The target is a bacterial short subunit dehydrogenase, or possibly one domain of it. The site was a mostly hydrophobic stretch of beta strand with neighbouring helices and loops, and the binder was a 63-residue miniprotein.

Target sequence: MTQAALPILRAQGHGHIIQLSSVLGVWSLPTLGIYNATKFAVEGLSEALASEVKDFGIHVTLIEPNGYKTEFGGSSAVFGDQLDVYNPLKESLTKIEGLGPDDYGTPEATVPAILTLIDSENPPLRLFLGKLGYVKTERVYGEKLQQWKEWKDVSEAAHG

Starting binder: MEKFTEEEIQLIAGIVVAFAMRGYKPVVIMDFDKEITDEDREYLRDVLREYGLDPSLKVLSLN

Predicted structure:
């Protein structure tokens, strides 16, 4: 850790590190692989950081908004280079998931959630902003756990 | 280093406002691989002024 801020927080004995992630740091969508990879990295680094600073009274929270507005309407780097073959997927996600151009937004929309977070005596490591994270994350992680369980005998035999 | 997107800056603005409303001046670390530009910092100060808050709140990113 080469950051100048961490020694200051350690000396204070309290602090709250906020990391901007996304629901796309928890599960992936087609066509967004580079964005997903970046947000997955933030998730992993932040988990490690939280463990490292826990004993100093420093909290770490990953903010995980729905994030779809950036992926479909705001970021030209991801959508501007994609071929028309991806258009049906984008349209389907917008219609089925209830996603729109304003999935998260202005400071007025987010301030109450952040106030609740910083007022908490025991803030969570992760805070979803929006509804999609709760629905999709439970299903995705349930499927991962099921897959790991189903292959357990193969995996344990590979240990030798 | 990457720049924060406009949507990410709006989320950062909400975080900065919430901390200022509670009188905290902790170092706020937003992302490991991104930097807040001078233009973004001035926008965040303007948002704080709109809320009637001290615009001197410091926002840092770790990398």

All structures and effects on binding described here came from a structure prediction model, not from lab experiments. A script chose the swaps, and each design was built on the running best and compared with it. Swapped residues belong to the binder, and their partners are labelled as the target's.

The first design combined M21Q, R22Q and L62F. On the binder's first helix, M21 rested on target L115, while R22 lay across target L115 and I118 and formed a salt bridge with D119. L62 only grazed the target's N-terminus. Predicted affinity decreased, and the model could not place the binder reliably. Glutamine is uncharged and more polar than methionine, so this end of the helix may have lost both its ion pair and its hydrophobic cover.

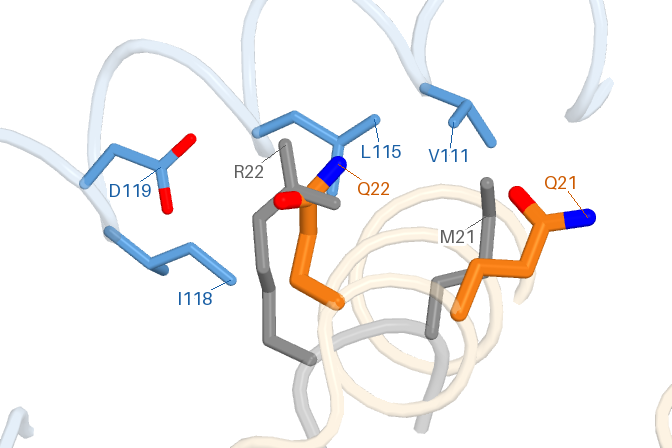
R22Q and M21Q overlaid on the earlier pose near target L115, I118 and D119, with old side chains gray, new ones orange and target residues blue. The close-ups each come from a single predicted structure, whose polar contacts are dashed; the text follows the consensus of the predictions, so the two can differ.

Next came F4Y, E8Q, R22I and S61L. F4 and E8 both touched target L20, R22 held its salt bridge, and S61 had no steady partner. This was expected to be a much weaker binder, again without a trustworthy pose. Isoleucine cannot pair with target D119, a plausible cause, though the other swaps may have contributed.

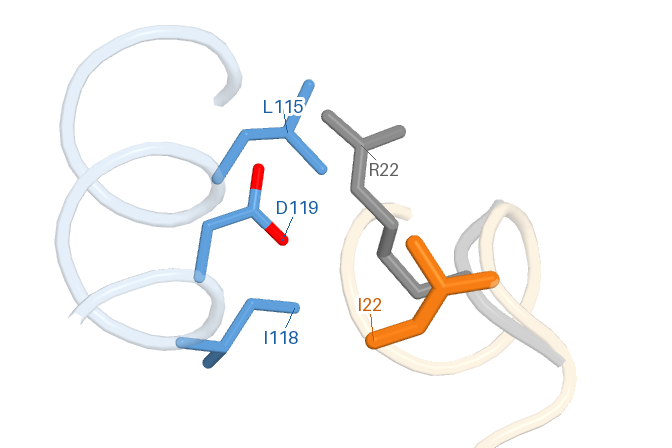
R22I overlaid on the earlier pose beside target L115, I118 and D119.

E7D, E8P and R22Y changed three helix residues that touched target T70, L20 and the patch around D119, respectively. Predicted binding was greatly reduced, and no dependable pose emerged. Tyrosine lacks arginine's charge and proline tends to disrupt helices, so either could have been responsible.

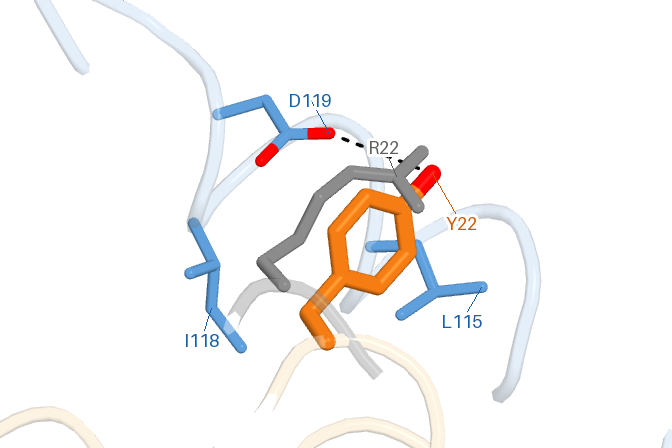
R22Y with target L115, I118 and D119.

Q10E and G14M altered two helix residues that only skimmed the target, Q10 around P107 and G14 around P107, T110 and V111. Predicted affinity increased greatly, making this the running best. The pose shifted, M14 settled against target P107, E108 and V111, and binder E7 gained a hydrogen bond to the backbone of target Y68. E10 touched target P107 but sat near the like-charged E71. Methionine probably filled space that glycine had left empty, although the swaps were not tested separately.

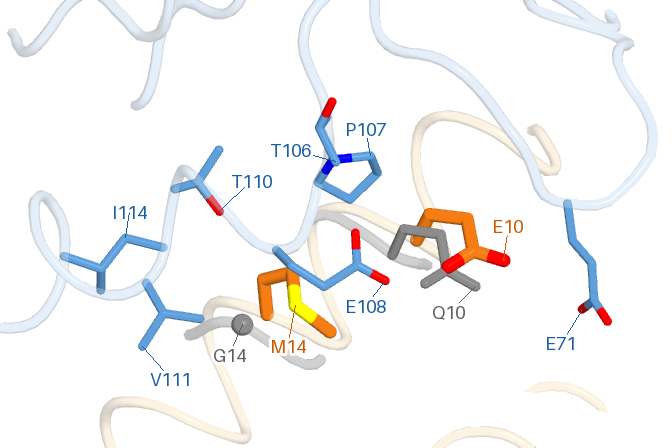
G14M and Q10E near target E71, P107, E108 and V111.

The following design carried V28T, I36L and R41Y. V28, in the binder's first strand, touched target A5 and I17 and made a backbone hydrogen bond with I18. The other two had no steady partners. Predicted binding was essentially unchanged. T28 lost the packing but bonded to the backbones of target H16 and I18, suggesting that strand pairing mattered more than this side chain.

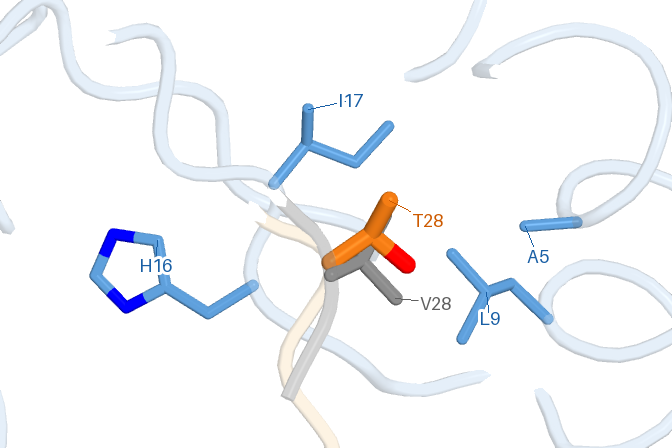
V28T near target A5, L9, H16 and I17.

V28T was then paired with Y24K, in a loop where the tyrosine leaned on target I118. Predicted affinity stayed about level. K24 kept that contact, presumably through the hydrocarbon part of its side chain, while T28 only brushed target I18.

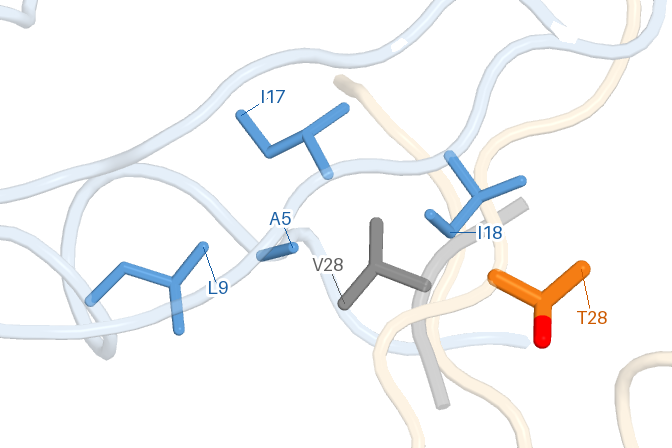
V28T among target A5, L9, I17 and I18.

Another design used E6Q, M14F and S61T. M14 sat on target P107, E108 and V111, whereas E6 grazed target T70 and F72, and S61 grazed T2. These swaps were expected to reduce affinity sharply. F14 no longer reached target E108, and the binder lost E7's hydrogen bond to target Y68 and E8's salt bridge with target K39. A rigid ring may have seated the helix less well than flexible methionine.

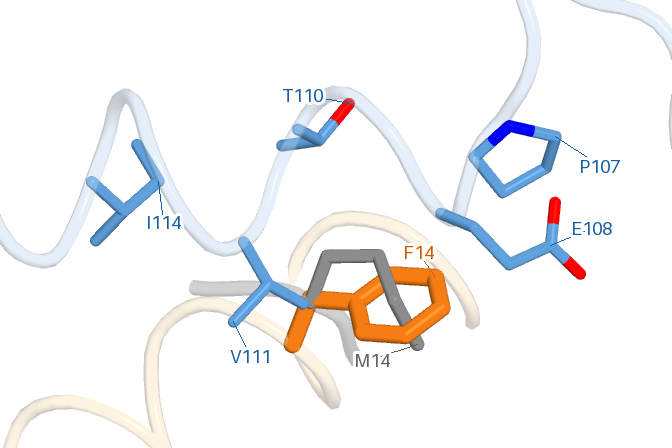
M14F beside target P107, E108 and V111.

E7W and I12W put two tryptophans into the helix. E7 had lain along target G67, Y68 and T70, and I12 against target L20. Predicted affinity fell. W7 kept the packing but lost the hydrogen bond to target Y68, while W12 added contact with target I18. The extra bulk may have crowded the interface.

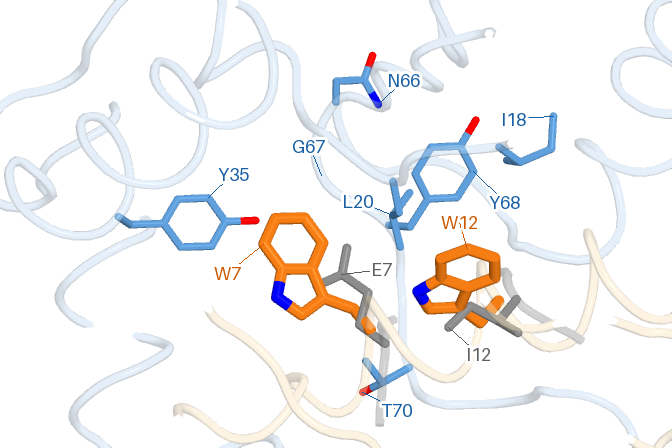
E7W and I12W near target I18, L20, Y68 and T70.

M14F was also tried with V17M and S61D, replacing the methionine on the target's P107 patch and two residues that just reached target V111 and T2. The result was expected to be a far weaker binder. F14 again missed target E108, binder E7 lost packing on target G67 and Y68, and the other swaps gained nothing. Two large drops sharing M14F pointed to the phenylalanine, without isolating it.

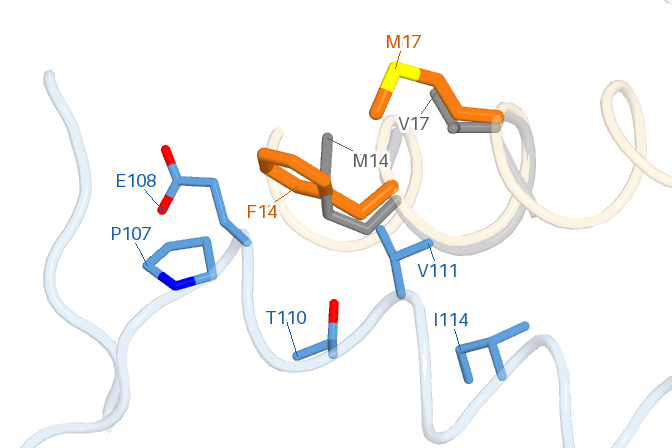
M14F and V17M near target P107, E108 and V111.

E6A, V17E, F19W and I29Y came next. E6 and V17 were marginal contacts, F19 lay on target H16, I18 and I118, and I29 touched target I18. Predicted binding was reduced. W19 retained only a faint contact with target I118, while Y29 touched target L9 and paired with the backbones of H16 and I18. Tryptophan may have been too large for the phenylalanine's place, and the strand seemed to have slipped.

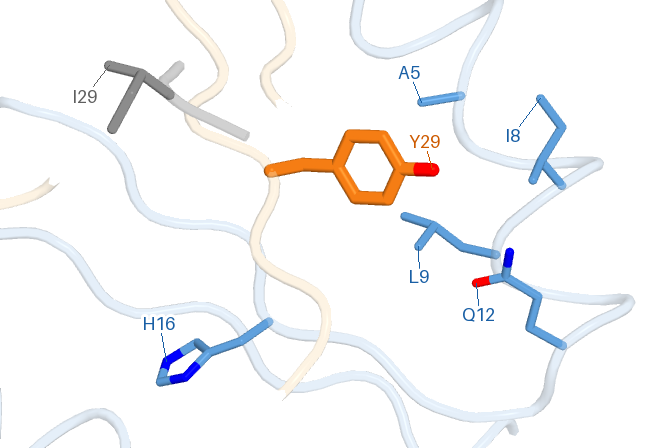
I29Y near target A5, I8, L9 and H16, with the old binder overlaid on the new pose.

E10Q, A18S, V28I and M30L spanned helix and strand. E10 sat by target E71 and P107, A18 on target I114 and L115, and V28 and M30 both paired with the backbone of target I18, with M30 also touching I17, Q19 and L49. Predicted affinity hardly moved. Q10 hydrogen bonded to the backbone of target E71, and the small S18 kept alanine's contacts. I28 and L30 lost packing, though L30 bonded to target Q19. Gains and losses may have cancelled.

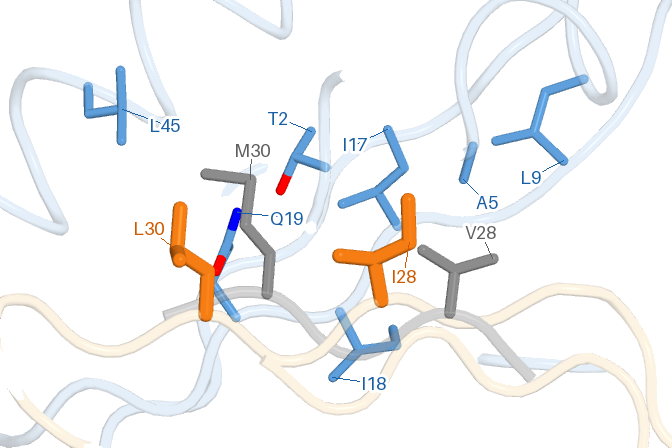
M30L and V28I near target I17, I18 and Q19.

V28E, I29M and D31L changed two strand residues lying on target A5, I17 and I18, plus an aspartate that formed a salt bridge with target K39. No real change in affinity was predicted. E28 touched target L9, while M29 and L31 took over the backbone bonds to target I18 and the packing on I17. The strand apparently slid by one residue, preserving the pairing.

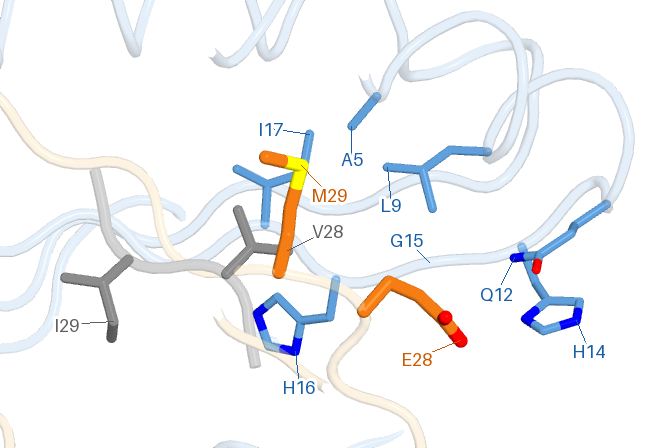
V28E and I29M near target A5, L9 and I17, with the old binder overlaid on the new pose.

I9M, P26N and V28T involved two residues without steady partners, plus the valine on target A5, I17 and I18. Predicted binding was improved, and this became the running best. T28 kept valine's contacts, and neither M9 nor N26 gained any. The contacts did not explain the improvement, and V28T had already appeared in two neutral designs.

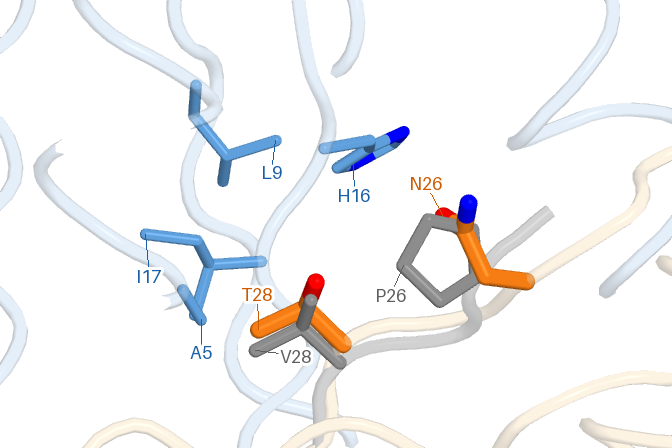
V28T and P26N near target A5, L9 and I17.

T5S and L62I followed. T5 had no steady partner, and L62, in the binder's second strand, now touched target L6 and I17. The design was expected to bind about equally well. S5 reached target D81 and I62 added target A5, apparently minor gains.

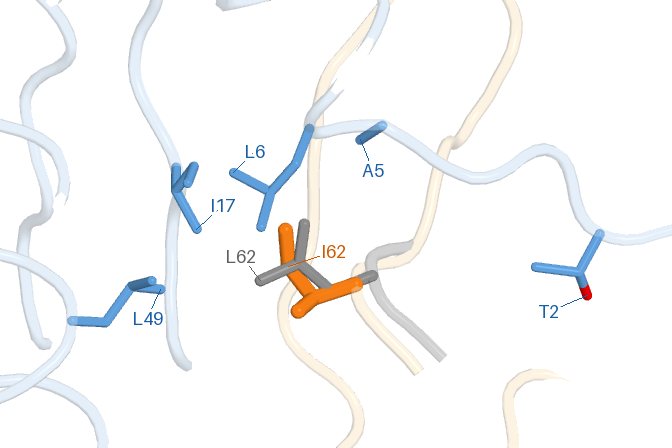
L62I beside target A5, L6 and I17.

E7V, L60M and L62Q replaced the glutamate bonded to target Y68 and two leucines covering target A5, L6 and I17. Predicted binding held steady. V7 lost the hydrogen bond but touched target Y68, T70 and S76, M60 added target I8, and Q62 kept only target L6. That hydrogen bond therefore looked dispensable here.

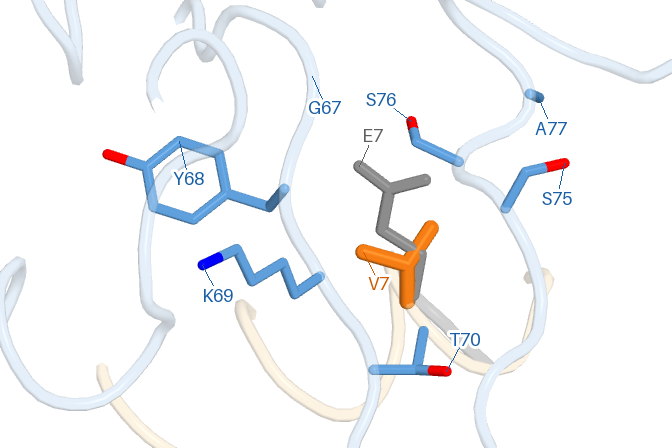
E7V near target Y68, T70 and S76.

The next set was T28V, M30F, F32E and L62I. T28 and M30 paired with target I18, M30 also touched target Q19 and L49, F32 rested on target V42 and L45, and L62 on target L6 and I17. The combination was expected to reduce affinity. V28 and F30 gained contacts, but E32 lost target V42, I62 lost target L6, and binder E7 let go of target Y68. Putting a charge against a hydrophobic patch was one likely cost.

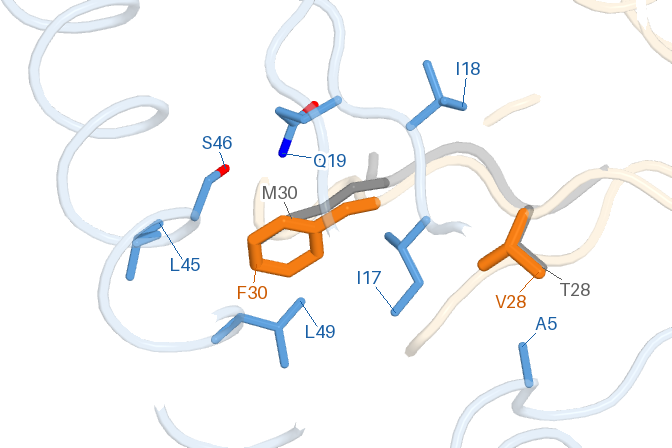
M30F and T28V near target I17, Q19, L45 and L49.

E8Q, A18D, R22H and S61T were tried together. E8 and R22 formed salt bridges with target K39 and D119, A18 nestled against target I114 and L115, and S61 skimmed the target's N-terminus. Predicted affinity dropped steeply, and the binder could not be placed with confidence. Removing both ion pairs while pressing aspartate against hydrophobic residues offered several possible causes.

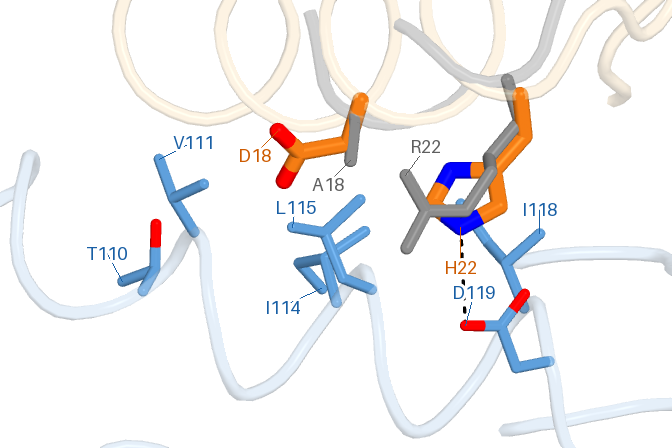
A18D and R22H near target I114, L115, I118 and D119.

Then came F4Y, E10V, Y24K and L62I. F4 had no steady partner by now, E10 lay on target T70 and bonded to the backbone of the like-charged E71, Y24 grazed target I118, and L62 touched target L6 and I17. These swaps were expected to enhance affinity, giving a new running best. V10 sat on target T70 and P107, I62 added target A5, and Y4 and K24 gained nothing. Trading charge repulsion for hydrophobic contact may have helped, though E10Q had also removed that charge in a neutral design.

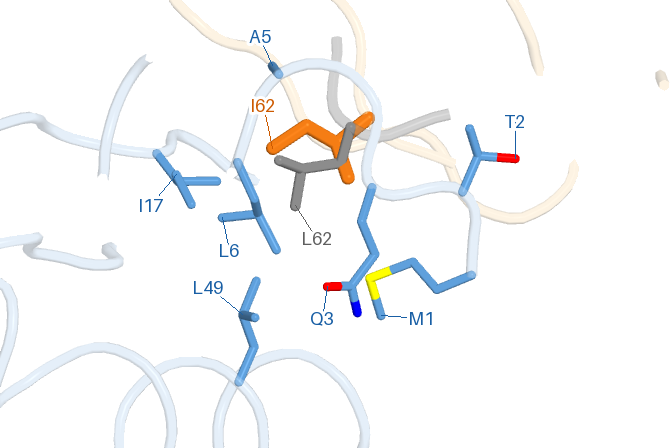
L62I with target A5, L6 and I17.

That design was the best overall, carrying F4Y, I9M, Q10V, G14M, Y24K, P26N, V28T and L62I relative to the start. It had a confidently modelled interface and was predicted to bind far more strongly than the starting binder.

Final binder: MEKYTEEEMVLIAMIVVAFAMRGKKNVTIMDFDKEITDEDREYLRDVLREYGLDPSLKVLSIN

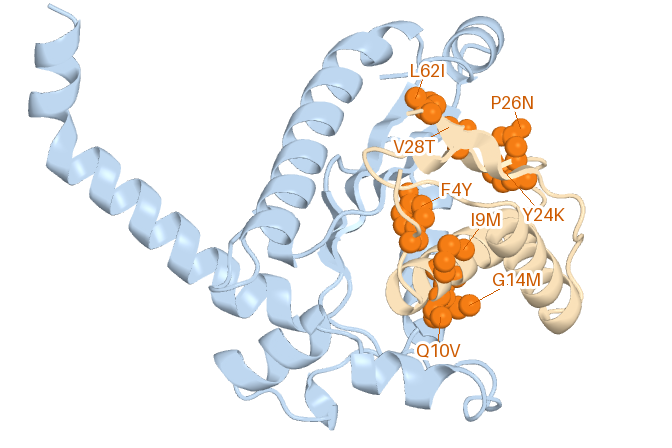
The whole final complex, with the target pale blue, the binder pale orange and side chains differing from the start as orange spheres.

For this target, the predictions favored a helix with a hydrophobic face, beside a strand pairing with the backbone of target I18. On the helix, they favored methionine at 14 against target P107, E108 and V111, a small residue at 18 against target I114 and L115, phenylalanine at 19 over target I18 and I118, and arginine at 22 beside target D119. Every design that replaced R22 lost its reliable pose, though always with other swaps present. The best model also kept binder M21 on target L115, binder E8 paired with target K39, and binder F32 on target V42 and L45.

Binder positions 10, 24, 28 and 62 accepted varied side chains. The predictions argued against phenylalanine at 14, tryptophans at 7, 12 and 19, proline within the helix, and acidic residues at 18 or 32, with the caution that each of these was seen only in combination with other swaps.